Notes on a minibinder for a Mycobacterium methyltransferase

The target is an S-adenosyl-L-methionine-dependent methyltransferase from Mycobacterium, possibly one domain of the full protein. Enzymes of this family move a methyl group from S-adenosyl-L-methionine onto another molecule. Every structure and every outcome here is computed by a structure prediction model; no assay has measured any binding.

Target sequence: MLDEQMVAKMQALDAETAATVQHMRSYQAVRTNFFDTYFADAVADGIRQVVILASGLDSRAYRLDWPAGTTVYEIDQPQVLAYKSATLAGNGVTPSADRREVPIDLRLDWPAALRAAGFDPTARTAWLAEGC

The site is largely greasy and aromatic. One side is a helix presenting F34, F35 and Y38. In the middle runs a strand, T125 to E130, whose backbone can pair with a strand from a binder. On the other side are W110, P111 and R115, with F119, P121 and T122 in loops nearby.

The binder is an 80-residue minibinder, and the starting design is the first parent sequence.

Starting design: PIKIPKKDNSVILIDFGGNPKEYFAILESILEIILEYDDDDDDDDDFMIILEGDDDDDEEIVKEVKELIKRVKKRVKARR

This is the structural model for those sequences.
Amino acid sequence: MLDEQMVAKMQALDAETAATVQHMRSYQAVRTNFFDTYFADAVADGIRQVVILASGLDSRAYRLDWPAGTTVYEIDQPQVLAYKSATLAGNGVTPSADRREVPIDLRLDWPAALRAAGFDPTARTAWLAEGC
Amino acid sequence: PIKIPKKDNSVILIDFGGNPKEYFAILESILEIILEYDDDDDDDDDFMIILEGDDDDDEEIVKEVKELIKRVKKRVKARR
């Protein structure tokens, strides 16, 4: 949902490049479905601990159907996480899993911050590091 | 997508975009976390890595990731 708003804003910026922006939107939709399938397969295999690094405006912790007992750690800069959570809560959207924010710059000791948030290093984990 | 087949317990998906070197440091940290608490004797690792990027025929990236896995395994065992 947030990802779609960002794509729409990009399309509005320059109508003369609309074909390029539409191509990027189609590419993002294919990648979004691929990543959704990745997590669906992981939880179908019994994984209940998830870590998303550089999550940005990704909404999977809110959008996907997470099984009971699933914890989703989102690691990103504090201002990014605060904006996302405030925006979604302001629209009445709540996480479908136990979403835990780990606000830290990924150039710092994010593994320590992740452990402090409750991460269990012995549990099977689905990791995602997503670029822009 | 680039995949490195292993026995599945944990799964790792790295979306490199156009700059895979920046993501090797992140992958290295993830591997250290996973392997630090993996007490098997390296007969088969309990993770799978999926690499997603702009080039689907990136044999060099797969080679570098395999070398990274070996390097992290050696480092973790030396600390035990």

In its modelled complex, the binder's second strand, residues 9 to 15, lies along the target strand. V11 and L13 face Y38, and L13 also reaches F34, F35 and L128. I12 meets W127. The binder's first helix adds S29, I30 and I33 against W110, and Y37 against P121 and T122.

The first candidate carries N9G, at the start of the binder's second strand. Predicted affinity is higher, and G9 joins the parent sequence. N9 touches the target through a backbone hydrogen bond to R124, and G9 keeps that bond, so the lost side chain was adding no steady contact of its own. The pose shifts and the binder's K3 now rests on Y38, but these contacts only partly account for the gain.

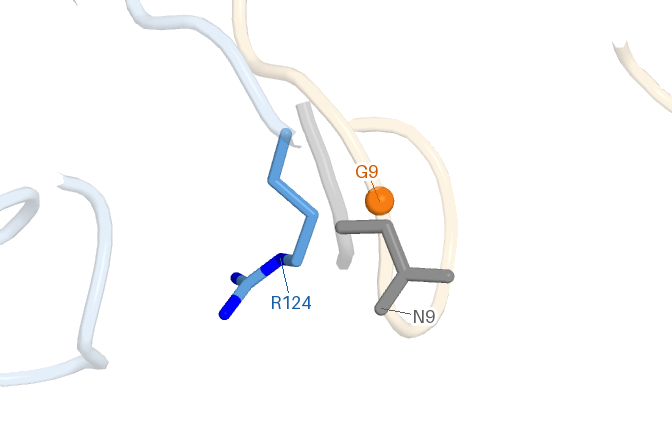
Close-up of N9G with the target's R124 drawn; the old side chain is gray, the new one orange and the target's residues blue. Throughout, dashed lines are the polar contacts of just the one model drawn; the description keeps to bonds found in a majority of the models.

Next come S10T, in the second strand, and G17P, in the loop that follows it. Together they bring another predicted gain, and both are carried forward. T10 keeps its side-chain hydrogen bond to the backbone of T125, though it no longer presses against that residue. G17 has only a slight contact with C132, whereas P17 sits against G131, perhaps because proline is larger. I34 also gains W127, while G9 loses its bond to R124. Nothing here separates the two changes.

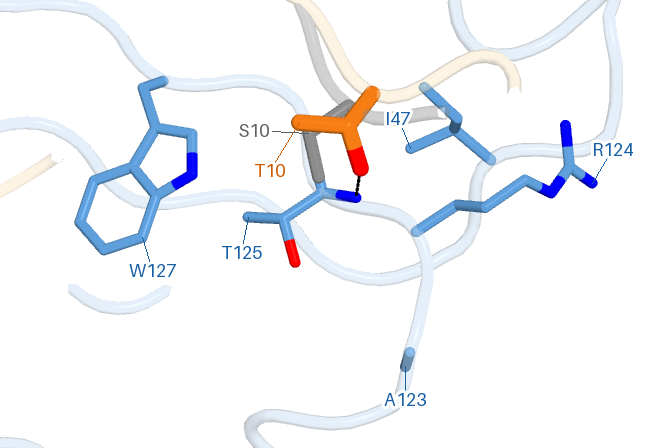
Close-up of S10T with the target's I47, A123, R124, T125 and W127 drawn.

V11->I alters the middle of the second strand by one extra carbon. The candidate is expected to be a much weaker binder, so the parent sequence stands. V11 lies against Y38 and A126, and its backbone bonds to Y38, T125 and W127. I11 keeps those bonds but trades A126 for A42 and I47. The likely reason is size: the pocket seems to suit valine closely.

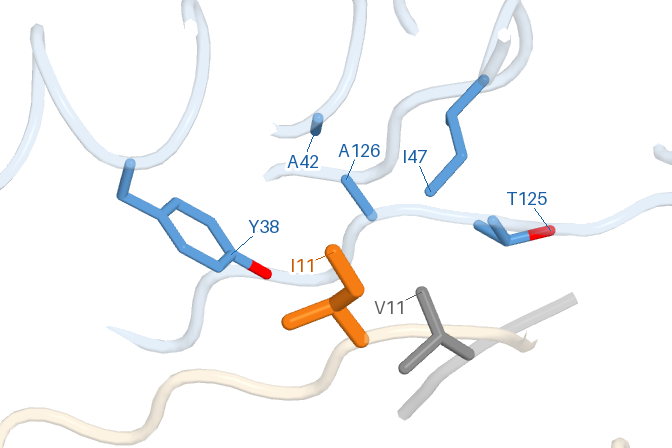
Close-up of V11I with the target's Y38, A42, I47, T125 and A126 drawn.

The same V11->I returns with G18->K, in the loop after the strand. Predicted affinity is again far lower, and neither change is kept. K18 finds no steady partner on the target, just as G18 had none. I11 now lies on A42 and loses its contacts with Y38, including the backbone bond. Since V11->I alone already costs as much, the lysine at least offers no rescue.

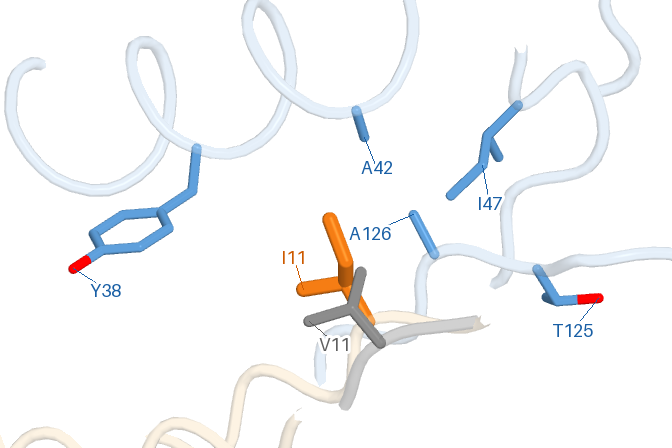
Close-up of V11I, from the candidate that also carries G18K, with the target's Y38, A42, I47, T125 and A126 drawn.

Another candidate pairs Y37->Q, near the end of the first helix, with E52->V, in the third strand. It shows a predicted loss, and the parent sequence is unchanged. Y37 hydrogen-bonds to R115 and lies on P121; Q37 keeps only P121. E52 rests on F34, while V52 turns up beside S26. The pose also shifts, and the binder's P1 and K3 lose F34 and Y38. The pair alone cannot say which change does the harm.

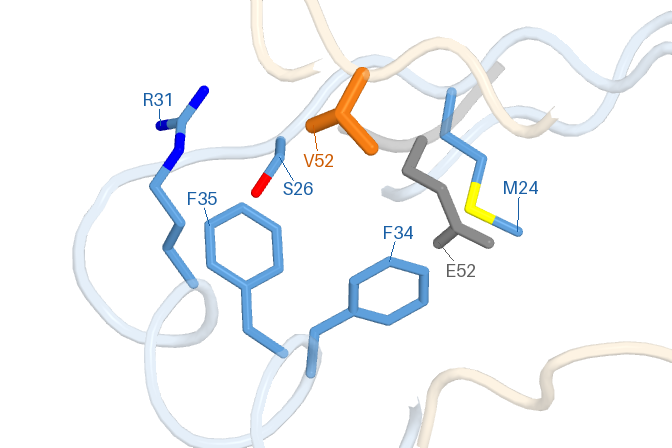
Close-up of E52V, with the old binder laid onto the new pose and the target's M24, S26, R31, F34 and F35 drawn.

E52->V is then made by itself. This too is expected to be a weaker binder, and E52 remains. V52 makes only passing contact with M24, R31, F34 and F35, where E52 had lain steadily on F34. Valine's shorter side chain may simply reach less far. I4 picks up F34 and Y38 as the pose shifts, but without a net predicted benefit. This change could therefore account for the loss in the previous pair, leaving the part played by Q37 open.

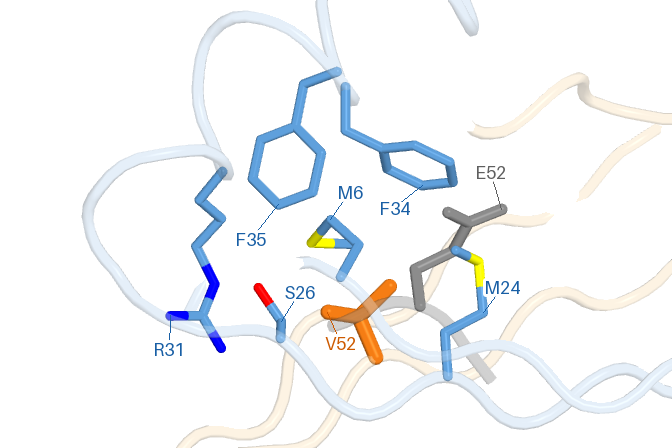
Close-up of E52V made alone, with the old binder laid onto the new pose and the target's M6, M24, S26, R31, F34 and F35 drawn.

D8->Q, in the loop before the second strand, is combined with L13->V, within it. The predicted loss is large, and both changes are dropped. D8 has only a loose contact with R124, and Q8 has none that lasts. L13 fills the space among F34, F35, Y38 and L128; V13 gives up F34 and the backbone bond to Y38. Valine's smaller size plausibly explains the missing F34 contact, though the loss belongs to the pair.

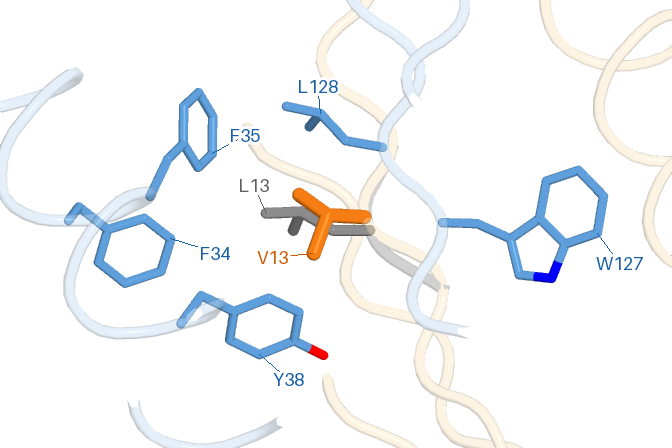
Close-up of L13V, from the candidate that also carries D8Q, with the target's F34, F35, Y38, W127 and L128 drawn.

L13->V appears again, now with I26->L in the first helix. Predicted affinity is lower, and the parent sequence carries on as before. V13 loses the same two contacts, F34 and the backbone bond to Y38. L26 settles on L53 and W110, which I26 only grazes, yet this added contact does not make up the difference. A shorter side chain at 13 remains the simplest suspect.

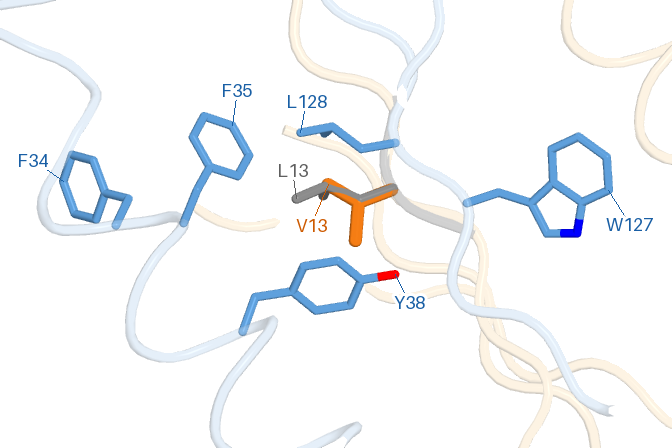
Close-up of L13V, from the candidate that also carries I26L, with the target's F34, F35, Y38, W127 and L128 drawn.

K63->L sits on the second helix, away from the target. Predicted affinity is essentially unchanged, and K63 is retained. Neither side chain has a steady contact with the target, which fits the flat result.

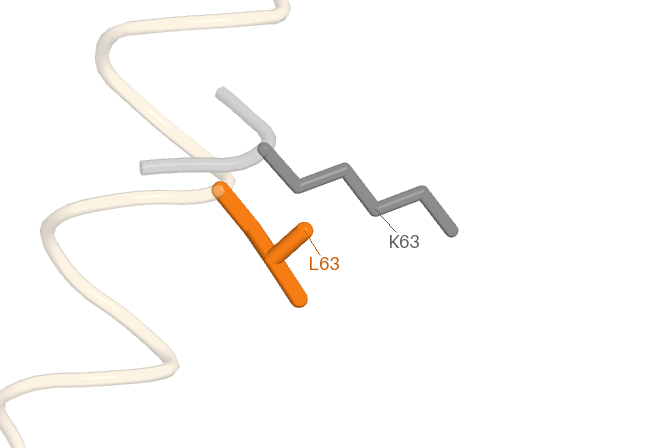
Close-up of K63L, with no target residue close enough to be drawn.

L13->F tests a larger side chain in the second strand, alongside F16->L in the following loop. The result is a predicted loss, and neither is adopted. F13 still touches F34, F35, Y38 and L128, but the backbone bond to Y38 disappears. L16 swaps G131 for A129 while keeping E130. The bulk of phenylalanine may disturb the strand at 13, but the second change blurs the reading.

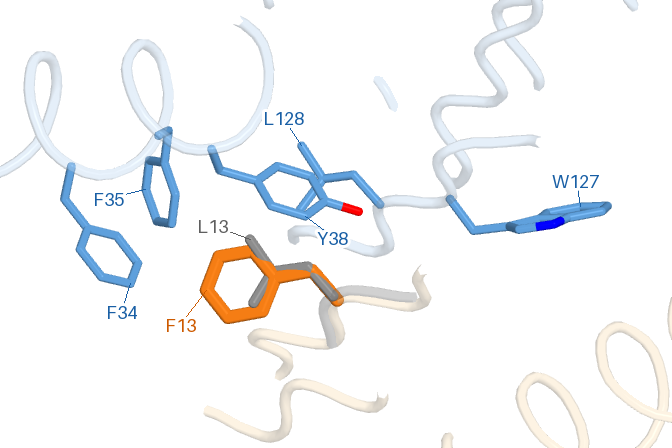
Close-up of L13F, from the candidate that also carries F16L, with the target's F34, F35, Y38, W127 and L128 drawn.

K3->E, in the first strand, is joined by D15->G, at the end of the second. This candidate is expected to be a far weaker binder, and the parent sequence holds. K3 lies on Y38; E3 only brushes F34. D15 rests on F35 and pairs through its backbone with A129 and G131, despite sitting near the like charge of E130. G15 keeps only the A129 pairing. With no side chain, glycine cannot cover F35, but E3 may share the blame.

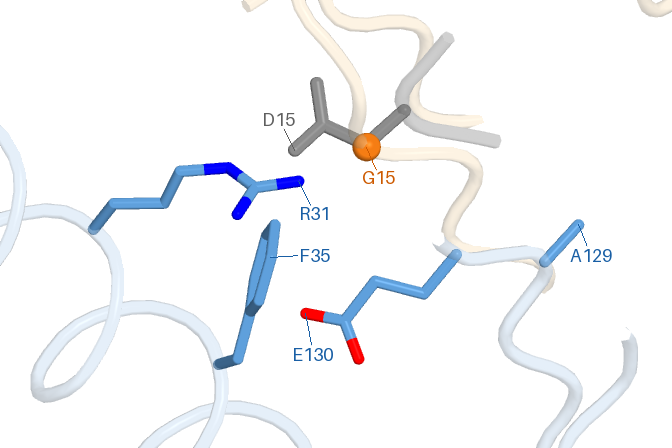
Close-up of D15G, from the candidate that also carries K3E, with the target's R31, F35, A129 and E130 drawn.

V11->A trims the middle of the second strand. Predicted affinity drops steeply, and V11 stays. A11 keeps the backbone bonds to Y38, T125 and W127 and still touches Y38, but it no longer reaches A126. The smaller side chain probably leaves space unfilled. P1 gains F35 and D8 gains a backbone bond to R124, without offsetting the predicted loss.

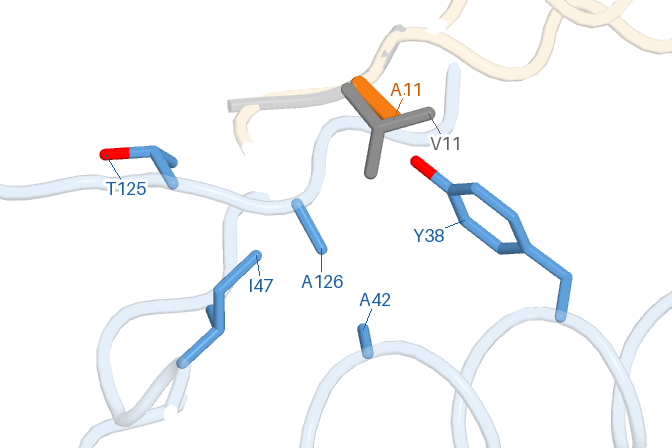
Close-up of V11A with the target's Y38, A42, I47, T125 and A126 drawn.

G9->V puts a branched side chain at the start of the second strand. The predicted loss is large, so G9 is kept. G9 has only light contact with I47 and R124; V9 has nothing steady. The pose shifts, T10 loses its bond to the backbone of T125, and P1 and K3 leave F34 and Y38. The added bulk may be what the strand cannot accommodate here.

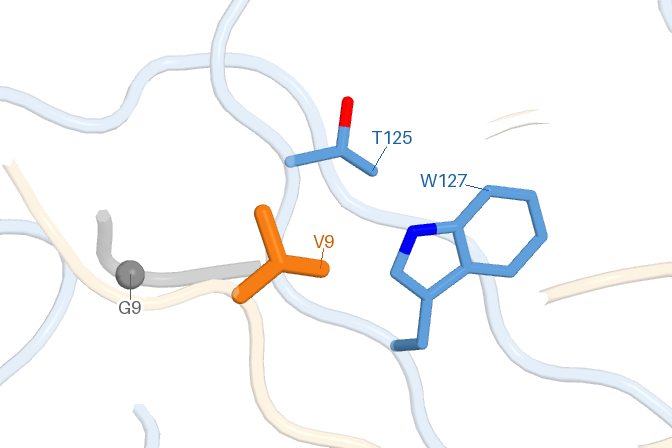
Close-up of G9V, with the old binder laid onto the new pose and the target's T125 and W127 drawn.

K3->F, in the first strand, and I14->W, in the second, both bring in large aromatics. The candidate is expected to bind more weakly, and the parent sequence remains in place. F3 still rests on Y38 and W14 still rests on A129, while I26 gains L106. The contacts do not explain the loss.

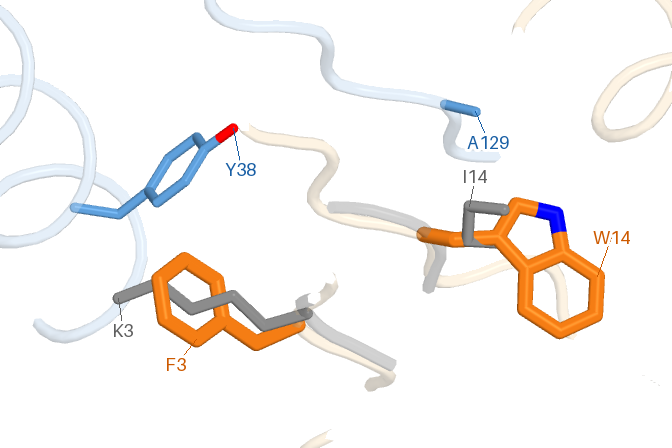
Close-up of K3F and I14W with the target's Y38 and A129 drawn.

I12->F and D15->K both fall in the second strand. Predicted affinity is far lower, and neither change is carried forward. F12 stays on W127, as I12 does. K15 has no steady target contact, whereas D15 has F35 and the backbone pairing with A129 and G131. Lysine's opposite charge might have been expected to favor nearby E130, but no such contact appears. P1, K3 and V11 lose contacts as well, so the damage cannot be pinned on one change.

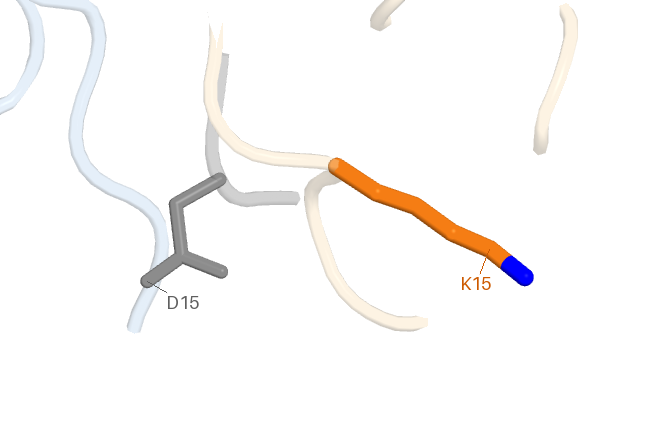
Close-up of D15K, with the old binder laid onto the new pose and no target residue close enough to be drawn.

G9->A, at the start of the second strand, accompanies Y37->H on the first helix. The pair gives a large predicted loss, and the parent sequence is kept. A9 only skims I47. H37 stays on P121 but loses the hydrogen bond that Y37 makes to R115. T10 also loses T125, and the pose shifts. Either the extra bulk at 9 or the missing bond at 37 could contribute.

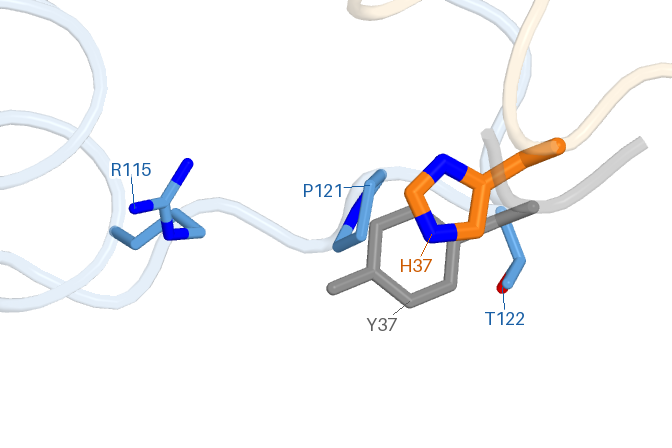
Close-up of Y37H, from the candidate that also carries G9A, with the target's R115, P121 and T122 drawn.

F16->M, in the loop after the second strand, comes with E52->Q, in the third strand. Predicted affinity barely differs, so neither is adopted. M16 trades E130 and G131 for A129. Q52 stays on F34 as E52 does; similar in size but uncharged, it suggests that reach may matter more than charge at this position.

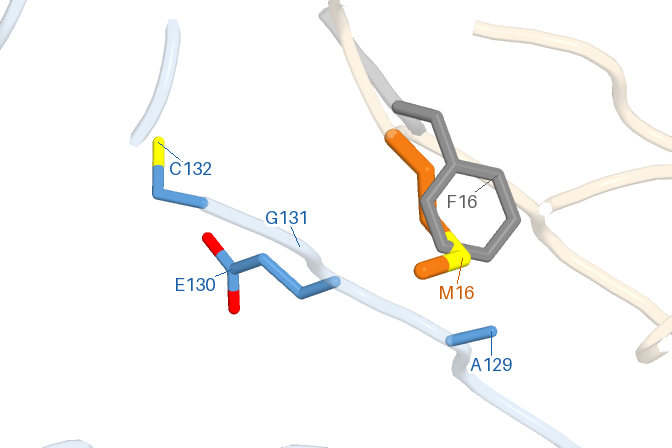
Close-up of F16M, from the candidate that also carries E52Q, with the target's A129, E130, G131 and C132 drawn.

V11->F, in the second strand, is paired with I26->V in the first helix. This is a predicted loss, and V11 and I26 both stay. F11 touches Y38, F39, A42 and A126, but its backbone bond to Y38 is gone, and L13 loses F34 and its own backbone bond to Y38. V26 loses the light contact with L106. The large ring at 11 may crowd its neighbors, although the pairing leaves some doubt.

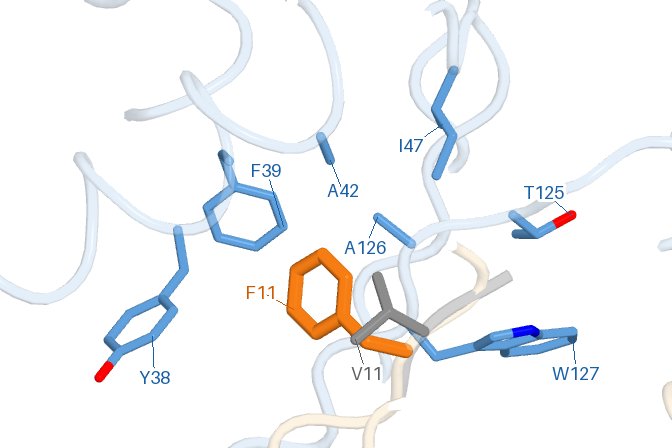
Close-up of V11F, from the candidate that also carries I26V, with the target's Y38, F39, A42, I47, T125, A126 and W127 drawn.

The best design overall is therefore the starting design with N9G, S10T and G17P. Its predicted affinity is far higher than the start's, and its modelled interface is confident.

Final design: PIKIPKKDGTVILIDFPGNPKEYFAILESILEIILEYDDDDDDDDDFMIILEGDDDDDEEIVKEVKELIKRVKKRVKARR

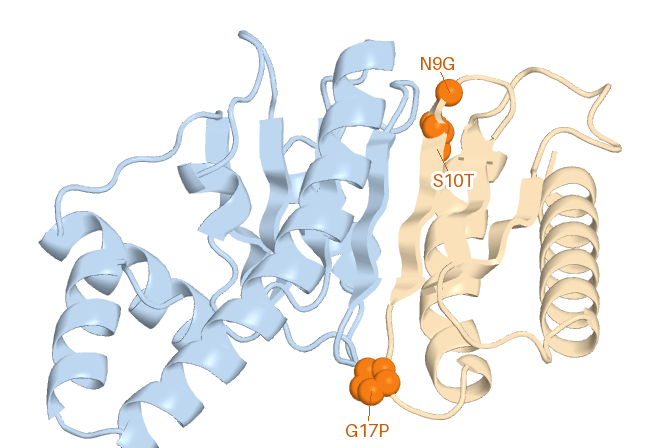
The whole final complex, target pale blue and binder pale orange, with the side chains that differ from the start shown as orange spheres.

What this target wants, according to the predictions, is a binder strand paired with T125 to G131 and a greasy helix beside it. Position 11 favors valine: alanine and isoleucine each cost much on their own, and phenylalanine also fares worse in a pair. Position 13 favors leucine, which reaches F34, F35, Y38 and L128; valine and phenylalanine both do worse, though always alongside another change. Position 9 favors glycine over asparagine and valine, and probably over alanine. T10 and P17 are favored only as a pair.

At position 15, the predictions favor keeping aspartate, since glycine and lysine both appear in much weaker candidates, each with a partner change. Position 52 favors a side chain long enough to lie on F34, as glutamate and glutamine do and valine does not. On the helix, I30, I33 and I34 supply greasy surface for W110 and W127, though none of them is tested here. Y37 offers a hydrogen bond to R115 that glutamine and histidine both lose, but its separate worth is unproven. The things to avoid are added bulk at position 9, any resizing at 11, and changes at 13 or 15 that give up contact with the F34, F35 and Y38 face. Positions far from the target, such as 63, appear to have little influence.